The target is a nuclear transport factor 2 family protein from Aliidiomarina.

Target sequence: MRKVLGTLFFVIAISSHAYADTPDSAGAKAAVDHFLYGASINDAQIHGAFWADDLTYTSSRGTRFGRAELMSGMQGTTPIAEDQVTTWFSAEDVELKTYGETVIVNFTLISKNTDGDVIGRHYNSGVLVFRDNRWQAVNWNATAAAN

Starting antibody Fv, with heavy (HC) and light (LC) chains each numbered sequentially: VH: QVQLQQSDAELVKPGASVKISCKASGYTSTSKEIHWAKQKPEQGLEWIGYIKLKTGGTKYNEKFKGKATLTADKSSSTAYMQLNSLTSEDSAVYFCKRSNFKHWGQGTTLTVSS VL: DIQMTQSPASLSVSVGETVTITCRASENINDQLAWYQQKQGKSPQLLVYAASSLADGVPSRFSGSGSGTQYSLKINSLQSEDFGSYYCQHYLLLPLTFGGGTRLEIK

Co-folded model of the target and the binder:
């Protein structure tokens, strides 16, 4: 912060920052976390904001589709009140590889019931690009974890 | 190992009330929801609601509000379901279960005989 | 509430045959679907969760599939111990609802 007459510690200017809107790996991780919250409450706006218009999605069932097909199942939905949610999604073992305005993300998608029991695991791999002042997913794969 | 032990079968008259118990035992470290379901031979399974053993918090299927009342005894890890104003439509097998899909009680048969 | 439409209501098949039971949800349930087997006089037992994940100890002749609103349970090489009733259940949100069930009889 100030070195003038100061003795030992420097105080760096206090920071106020929004990680989700920054073109770095912290912003990309924040975008993933927000997406998983939106998925947990079945919020079509949060869910849809994560996907790029040019998305390619490959499902754990071996199907492949784009954003329009992915989002068609959510037409007319409303968010689930949090006390009605039965399954919460989170990311564990998150790894991010940054290549300029592109991030490759890998994580284990953890599904938990309201008692905290793990009821599902899926390996997720995706490509995010920083575009239109936000991180967007342009490629996504999900595979059920092997037992 | 999680186990859910339900109280014995009941034979009751119309208009009475009954209280069915579900005692939870076994290995776990978190607060537990105990869910209840009704099964009639021709209608299959219906979800009634749940109670959280730790807090006493409940949620009900709207179809069963006023019919079923869920309570719990935290110290004994026992959930209770009271069914009021019984009619023949309440004759069924009632199950308690955990929210994890795997652990069901053995069922309690209720017969309401006029 | 989400309606779960299960078919067929009953089925008579021989040991060794392949059986498919279907379940349609009235709206997208995001693979949050379980399948249960119930023997007469017993409680339901979990076969499949998350639409396609086989529960521990369930024989590999059972498999779940589907997505969105359309789901199936398949039993390959039916065994005599497989007769009973089968139910689907969604768990996207409260209230939880079940399919109407399928009674599987062995000829």
């Amino acid at each position: 912060m100030r070195k003038v007459l100061g003795t030992l510690f420097f105080v760096i200017a206090i920071s106020s920052h929004a990680y989700a809107d920054t073109p770095d790996s912290a912003g990309a991780k924040a975008a993933v976390d927000h997406f998983l919250y939106g998925a947990s409450i079945n919020d079509a706006q949060i869910h849809g904001a994560f996907w790029a218009d040019d998305l390619t999605y490959t499902s754990s069932r071996g199907t492949r589709f784009g954003r329009a097909e992915l989002m068609s199942g959510m037409q007319g939905t409303t968010p689930i009140a949090e006390d009605q949610v039965t399954t919460w999604f989170s990311a564990e073992d998150v790894e991010l590889k940054t290549y300029g305005e592109t991030v490759i993300v890998n994580f284990t998608l953890i599904s938990k019931n309201t008692d905290g029991d793990v009821i599902g695991r899926h390996y997720n791999s995706g490509v995010l690009v920083f575009r239109d002042n936000r991180w967007q997913a342009v490629n996504w794969n999900a595979t059920a974890a092997a037992n | 190992q999680v186990q859910l032990q339900q109280s014995d079968a009941e034979l009751v008259k119309p208009g009475a009330s009954v209280k069915i118990s579900c005692k939870a035992s076994g290995y776990t470290s978190t607060s537990k929801e105990i869910h209840w379901a009704k099964q009639k031979p021709e209608q299959g399974l219906e979800w009634i609601g749940y109670i959280k053993l730790k807090t006493g918090g409940t949620k009900y299927n709207e179809k069963f509000k006023g019919k079923a009342t869920l309570t719990a005894d935290k110290s004994s890890s026992t959930a209770y379901m009271q069914l009021n104003s019984l009619t023949s439509e309440d004759s069924a097998v009632y199950f308690c279960k955990r929210s994890n899909f795997k652990h069901w009680g053995q069922g309690t048969t209720l017969t309401v005989s006029s | 509430d989400i309606q779960m439409t299960q078919s067929p209501a009953s089925l008579s098949v021989s040991v060794g045959e392949t059986v498919t039971i279907t379940c349609r949800a009235s709206e997208n349930i995001n693979d949050q679907l379980a399948w249960y087997q119930q023997k007469q006089g017993k409680s339901p037992q979990l076969l499949v969760y998350a639409a396609s994940s086989l529960a521990d100890g369930v024989p590999s002749r059972f498999s779940g599939s589907g997505s969105g609103t359309q789901y199936s349970l398949k039993i390959n090489s039916l065994q005599s111990e497989d007769f009973g009733s089968y139910y689907c259940q969604h768990y996207l949100l409260l209230p939880l609802t079940f399919g109407g069930g399928t009674r599987l009889e062995i000829k």

All structures and changes in binding described here come from computation, not experiment.

The first step is LC Y91V/L94Y, in CDR-L3. The backbone of LC Y91 hydrogen-bonds to target T86, while LC L94 rests on T86 and makes a backbone hydrogen bond with target Q84. The pair scores below the starting design, which remains the reference. The valine keeps its bond, but the tyrosine now only packs against Q84 and T86, and HC K59 loses its salt bridge to target D83. Either mutation could be responsible.

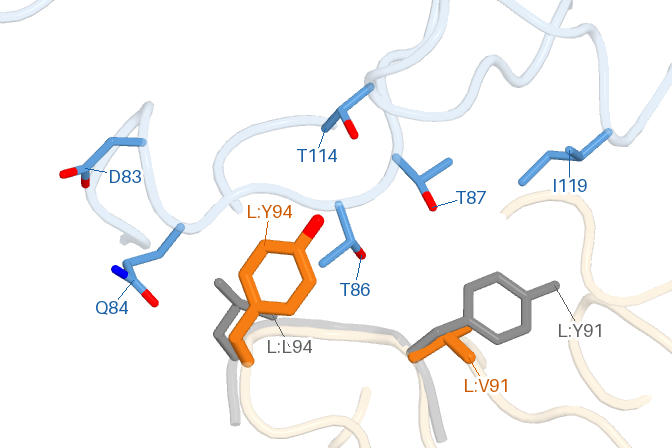
LC Y91V/L94Y near target Q84 and T86, with old side chains in gray, new ones in orange and target residues in blue. The close-ups each come from a single predicted structure, whose polar contacts are dashed; some don't hold up in repeat predictions, and the text doesn't count them.

Next, HC N100S shortens a CDR-H3 residue that only grazes target N113 and D117. Predicted binding is about the same, and the reference stays. Serine is just as loosely engaged, so the asparagine's amide probably contributes little.

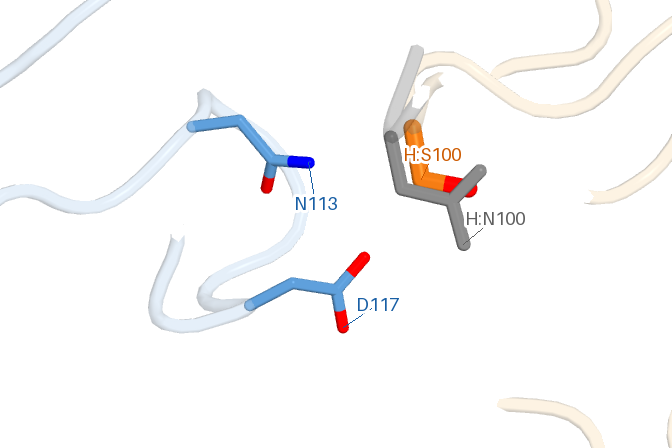
HC N100S beside target N113 and D117.

LC N30S alters a CDR-L1 residue in slight contact with target N42. It scores level with the reference and is not kept. The serine does hydrogen-bond to N42, but an exposed bond may gain little over bonding to water.

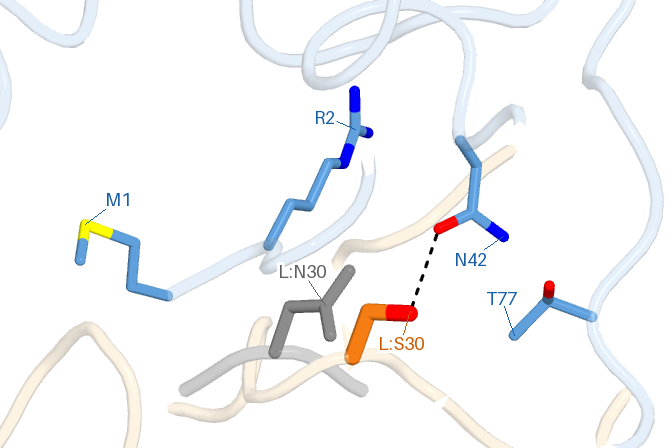
LC N30S with target N42 and T77.

LC N30L/D31N changes that position along with its neighbor, an aspartate that forms a salt bridge with target R61. This variant is predicted to bind more weakly. Leucine packs against target N42 and M74, while the neutral asparagine hardly reaches R61. The cost could lie in the lost charge pair or in putting a hydrocarbon beside polar N42.

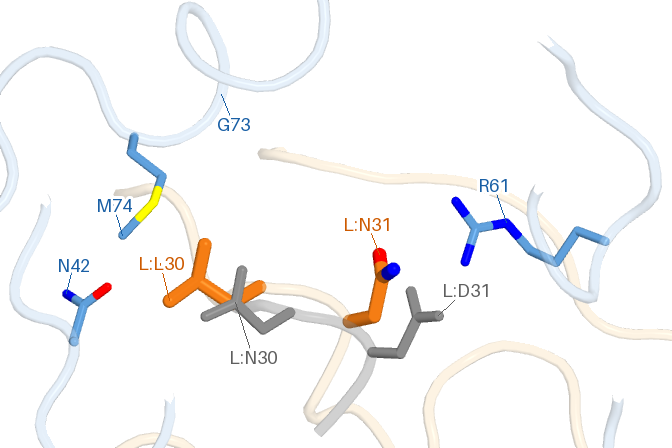
LC N30L/D31N near target N42, R61 and M74.

LC Q32R replaces a CDR-L1 glutamine that hydrogen-bonds to target T87. The design is predicted to bind more tightly and becomes the reference. Arginine reaches the backbone of target A39 and S40 and lies against F89. Its length and its several hydrogen-bond donors likely suit the carbonyls of this helical stretch, outweighing the loss of the backbone bond between LC L94 and target Q84.

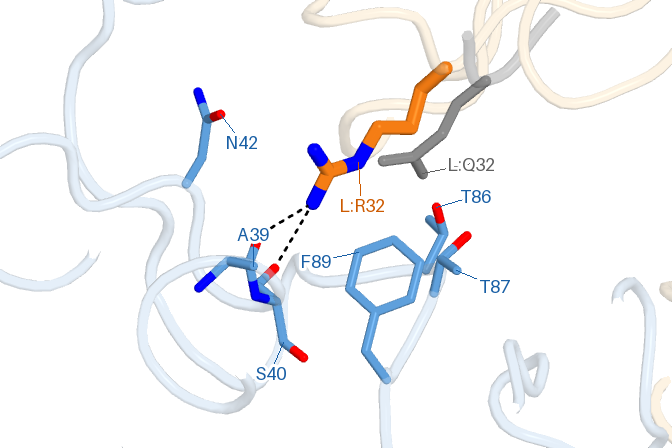
LC Q32R with target A39, S40, T87 and F89.

In LC S53F/L93F, the CDR-L2 serine starts out hydrogen-bonded to target H122, and the CDR-L3 leucine sits against target I80 and Q84. Together the mutations score below the reference. LC F93 keeps the same partners, whereas LC F53 swaps the hydrogen bond for packing on H122 and A144, and LC D56 loses a bond to target N147. The lost polar contacts are a plausible cause.

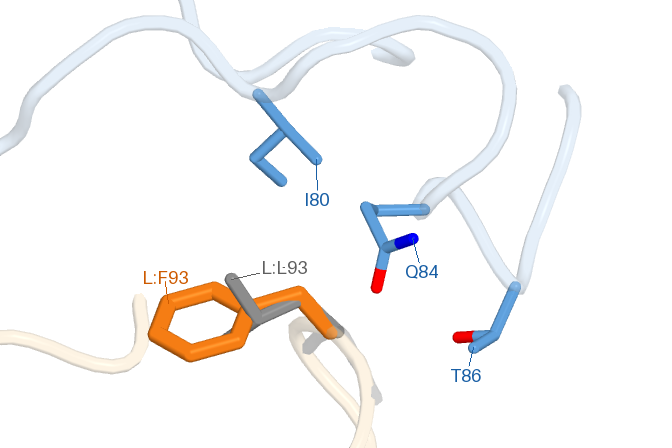
LC L93F, one of the two mutations, beside target I80 and Q84.

LC R32F puts a ring in place of the arginine that contacts target A39, S40 and F89. Binding is predicted to weaken. Phenylalanine packs against target T87 and F89 but cannot donate hydrogen bonds, which suggests that packing alone does not account for the arginine's advantage.

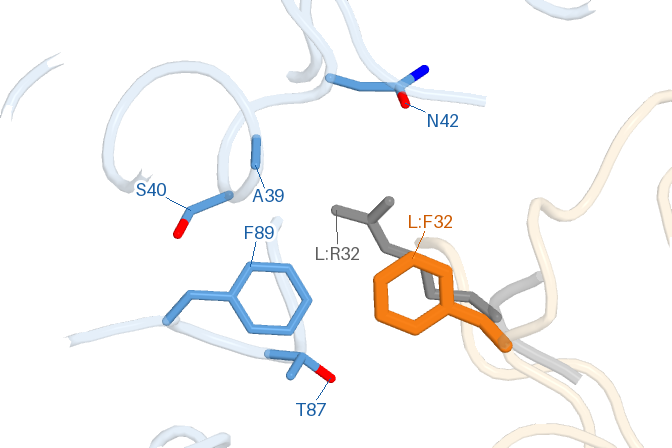
LC R32F among target A39, S40, T87 and F89.

HC S31Y with LC R32N changes the same arginine, plus a CDR-H1 serine that skims target D115. The combination scores below the reference. The tyrosine gains no real contact, and the asparagine only brushes target T87. Although polar, asparagine is probably too short to reach the helix backbone.

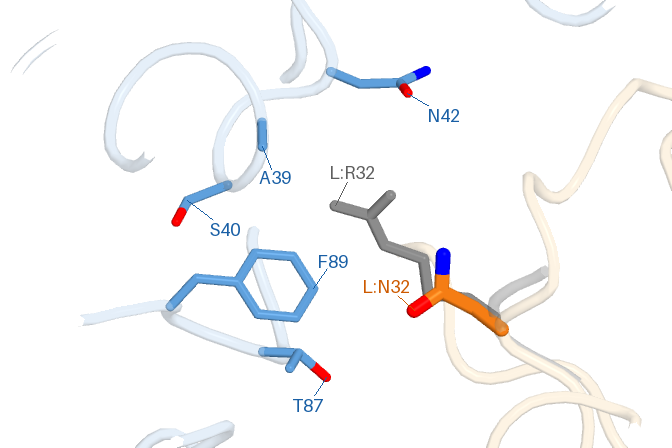
LC R32N with target A39, S40 and T87.

The following step combines HC N100G with LC N30D. The HC asparagine lies loosely by target N113, D117 and I119, while the LC asparagine, in the current reference, hydrogen-bonds to target N42. The variant is predicted to bind much more weakly. The aspartate loses that bond, and nearby LC R32 lets go of target S40. A new negative charge may disturb the arginine, or glycine may loosen CDR-H3; the two effects cannot be separated here.

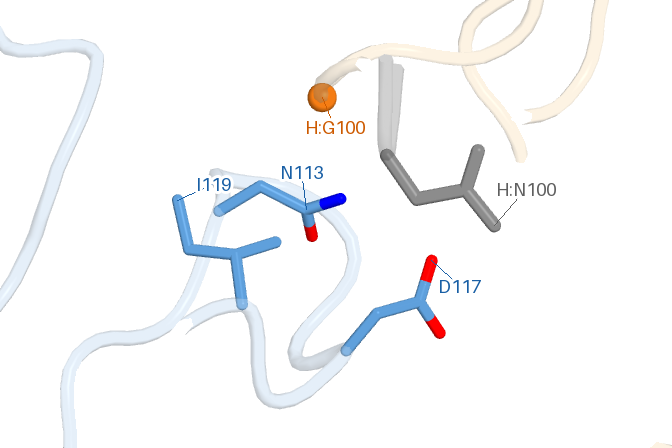
HC N100G near target N113, D117 and I119.

LC D31H replaces only the aspartate paired with target R61. Predicted binding hardly moves, and the reference is retained. Histidine makes no lasting target contact, and the backbone of LC G66 also releases R61. The salt bridge therefore looks dispensable, which makes it a less likely explanation for the LC N30L/D31N result.

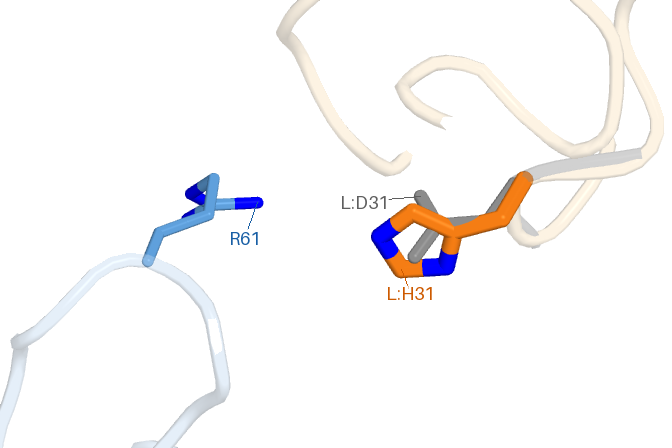
LC D31H and target R61.

LC L93F/L94W enlarges two CDR-L3 leucines, the first lying on target I80 and Q84, the second on target T86. The pair scores above the reference and takes its place. Phenylalanine keeps the same partners, tryptophan covers both Q84 and T86, and the backbone of LC L92 gains a bond to T86, although the salt bridge from HC K59 to target D83 disappears. Broader rings probably bury more of this target loop, but neither mutation is tested alone.

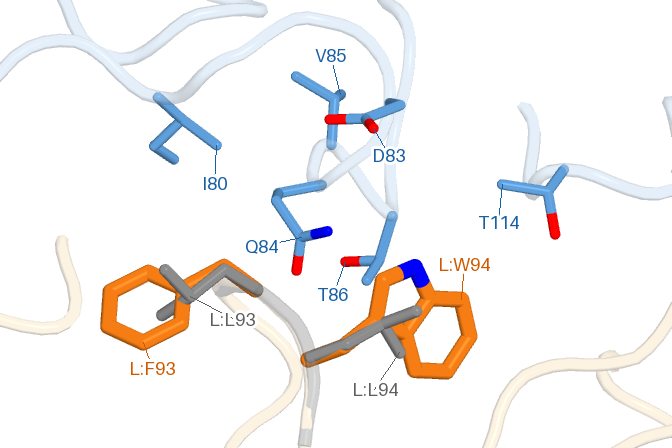
LC L93F/L94W against target I80, Q84 and T86.

LC D56G removes a CDR-L2 side chain that now makes only glancing contact with target N147. The score is essentially unchanged, so the aspartate stays. Glycine has no persistent contact, and this edge of the interface seems to matter little.

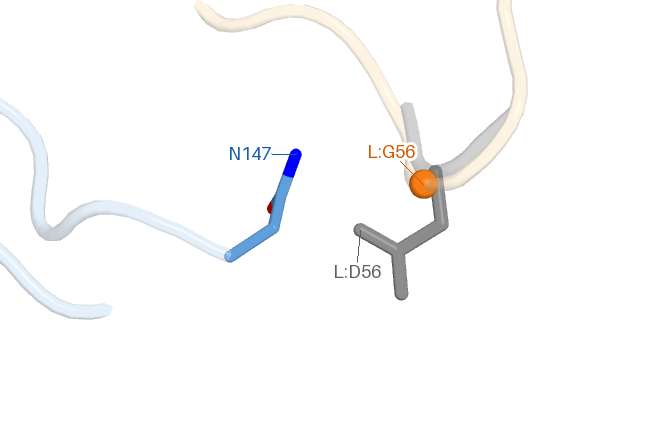
LC D56G near target N147.

HC S99R lengthens a CDR-H3 serine that hydrogen-bonds to target N113 and D115. The mutant is predicted to bind more weakly. Arginine bonds to target T86 and T87 instead and merely packs against N113. The small hydroxyl apparently fits its two partners well enough that these new bonds do not make up for their loss.

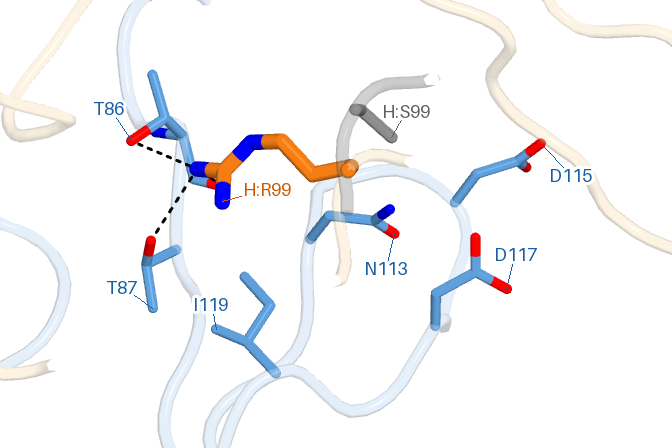
HC S99R among target T86, T87, N113 and D115.

LC L92F/L96Y adds rings at two more CDR-L3 positions. LC L92 packs on target I80 and bonds through its backbone to target T86, which LC L96 scarcely contacts. This design scores far below the reference. The phenylalanine keeps its contacts and also reaches target N42, and the tyrosine packs on T86. These contacts do not explain the drop, though crowding within the loop is possible.

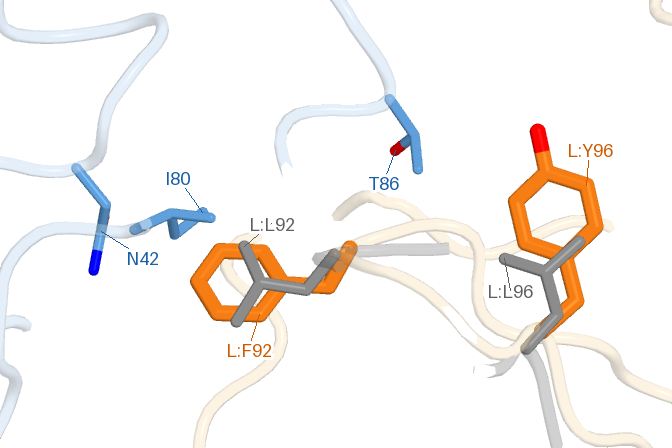
LC L92F/L96Y with target N42, I80 and T86.

LC N30T returns to the asparagine that hydrogen-bonds to target N42. Tighter binding is predicted, and this becomes the reference. Threonine keeps the bond and also packs against N42, while the LC D31 salt bridge and the LC L92 backbone bond drop out. Serine offered a hydroxyl and leucine offered packing, both in an earlier background; threonine may help by supplying both compactly.

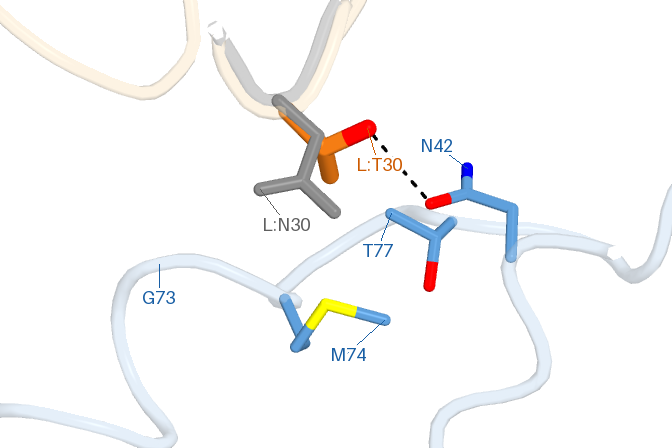
LC N30T beside target N42 and M74.

HC E33Y with LC R32Y replaces the arginine at target A39, S40 and F89, and a CDR-H1 glutamate that hydrogen-bonds to target T114 but sits near the like-charged D115. The result is predicted to bind far more weakly. The LC tyrosine packs on target T87 and F89 without the helix bonds. The HC tyrosine removes the charge repulsion but loses the T114 bond, and HC S99 loses its bonds to target N113. Weakened polar contacts at both sites probably add up.

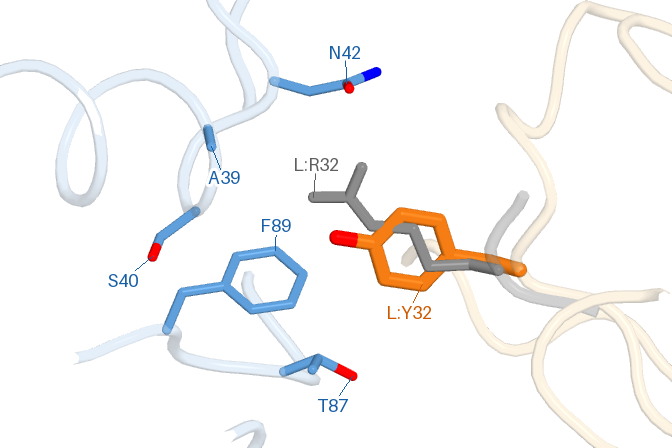
LC R32Y with target A39, S40, T87 and F89.

HC F101L changes a CDR-H3 residue that packs on target I119. It scores about even with the reference and is not adopted. Leucine makes the same contact, so a hydrophobic side chain seems sufficient without a ring.

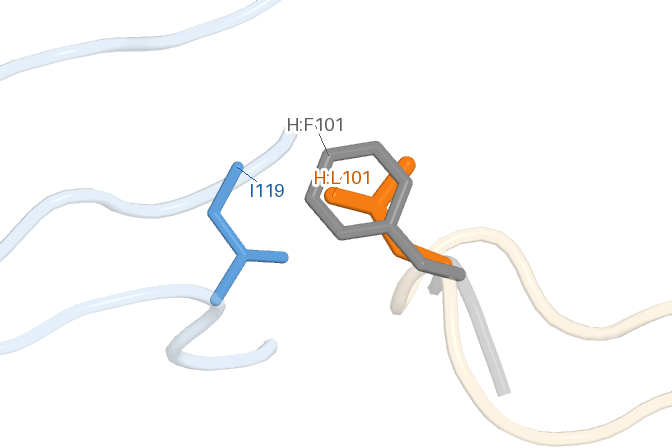
HC F101L against target I119.

The best design carries LC N30T/Q32R/L93F/L94W with an unchanged HC, and is predicted to bind much more tightly than the starting antibody.

Final sequence: VH: QVQLQQSDAELVKPGASVKISCKASGYTSTSKEIHWAKQKPEQGLEWIGYIKLKTGGTKYNEKFKGKATLTADKSSSTAYMQLNSLTSEDSAVYFCKRSNFKHWGQGTTLTVSS VL: DIQMTQSPASLSVSVGETVTITCRASENITDRLAWYQQKQGKSPQLLVYAASSLADGVPSRFSGSGSGTQYSLKINSLQSEDFGSYYCQHYLFWPLTFGGGTRLEIK

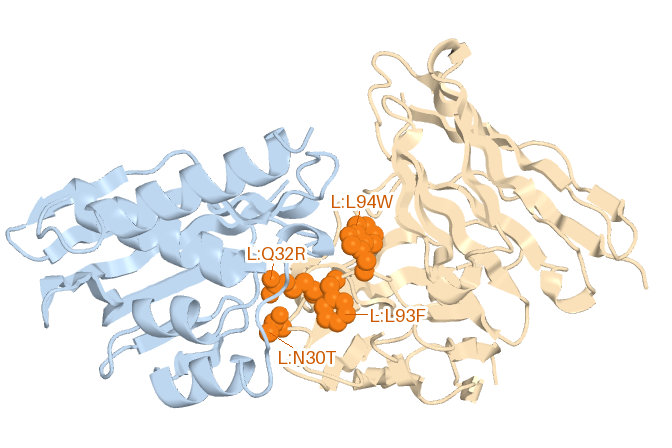
The final complex, with the target in pale blue, the antibody in pale orange and side chains that differ from the start as orange spheres.

Against this target, the predictions favor a long hydrogen-bond donor at LC 32, where arginine reaches the backbone of target A39 and S40 and packs on F89. Every variant with a ring or a shorter polar residue in its place scores lower. At LC 30 they favor threonine, which both bonds to and packs against target N42. Over target I80, Q84 and T86, they favor phenylalanine and tryptophan together at LC 93 and 94.

On the HC side, the predictions favor keeping the small S99 for target N113 and D115, and a hydrophobic residue at 101 for target I119. HC R98 pairs with target D117 in both the starting and final designs, though it is never varied. The contacts with target R61 and N147 appear expendable.

Added bulk is best avoided at HC 99 and, less certainly, at HC 33 and LC 53, 92 and 96, where rings appear only in paired mutations. The same caution applies to leucine or aspartate at LC 30 and glycine at HC 100. Overall, the predictions favor extra packing that leaves the hydrogen bonds to target A39, S40, N42, N113 and D115 intact.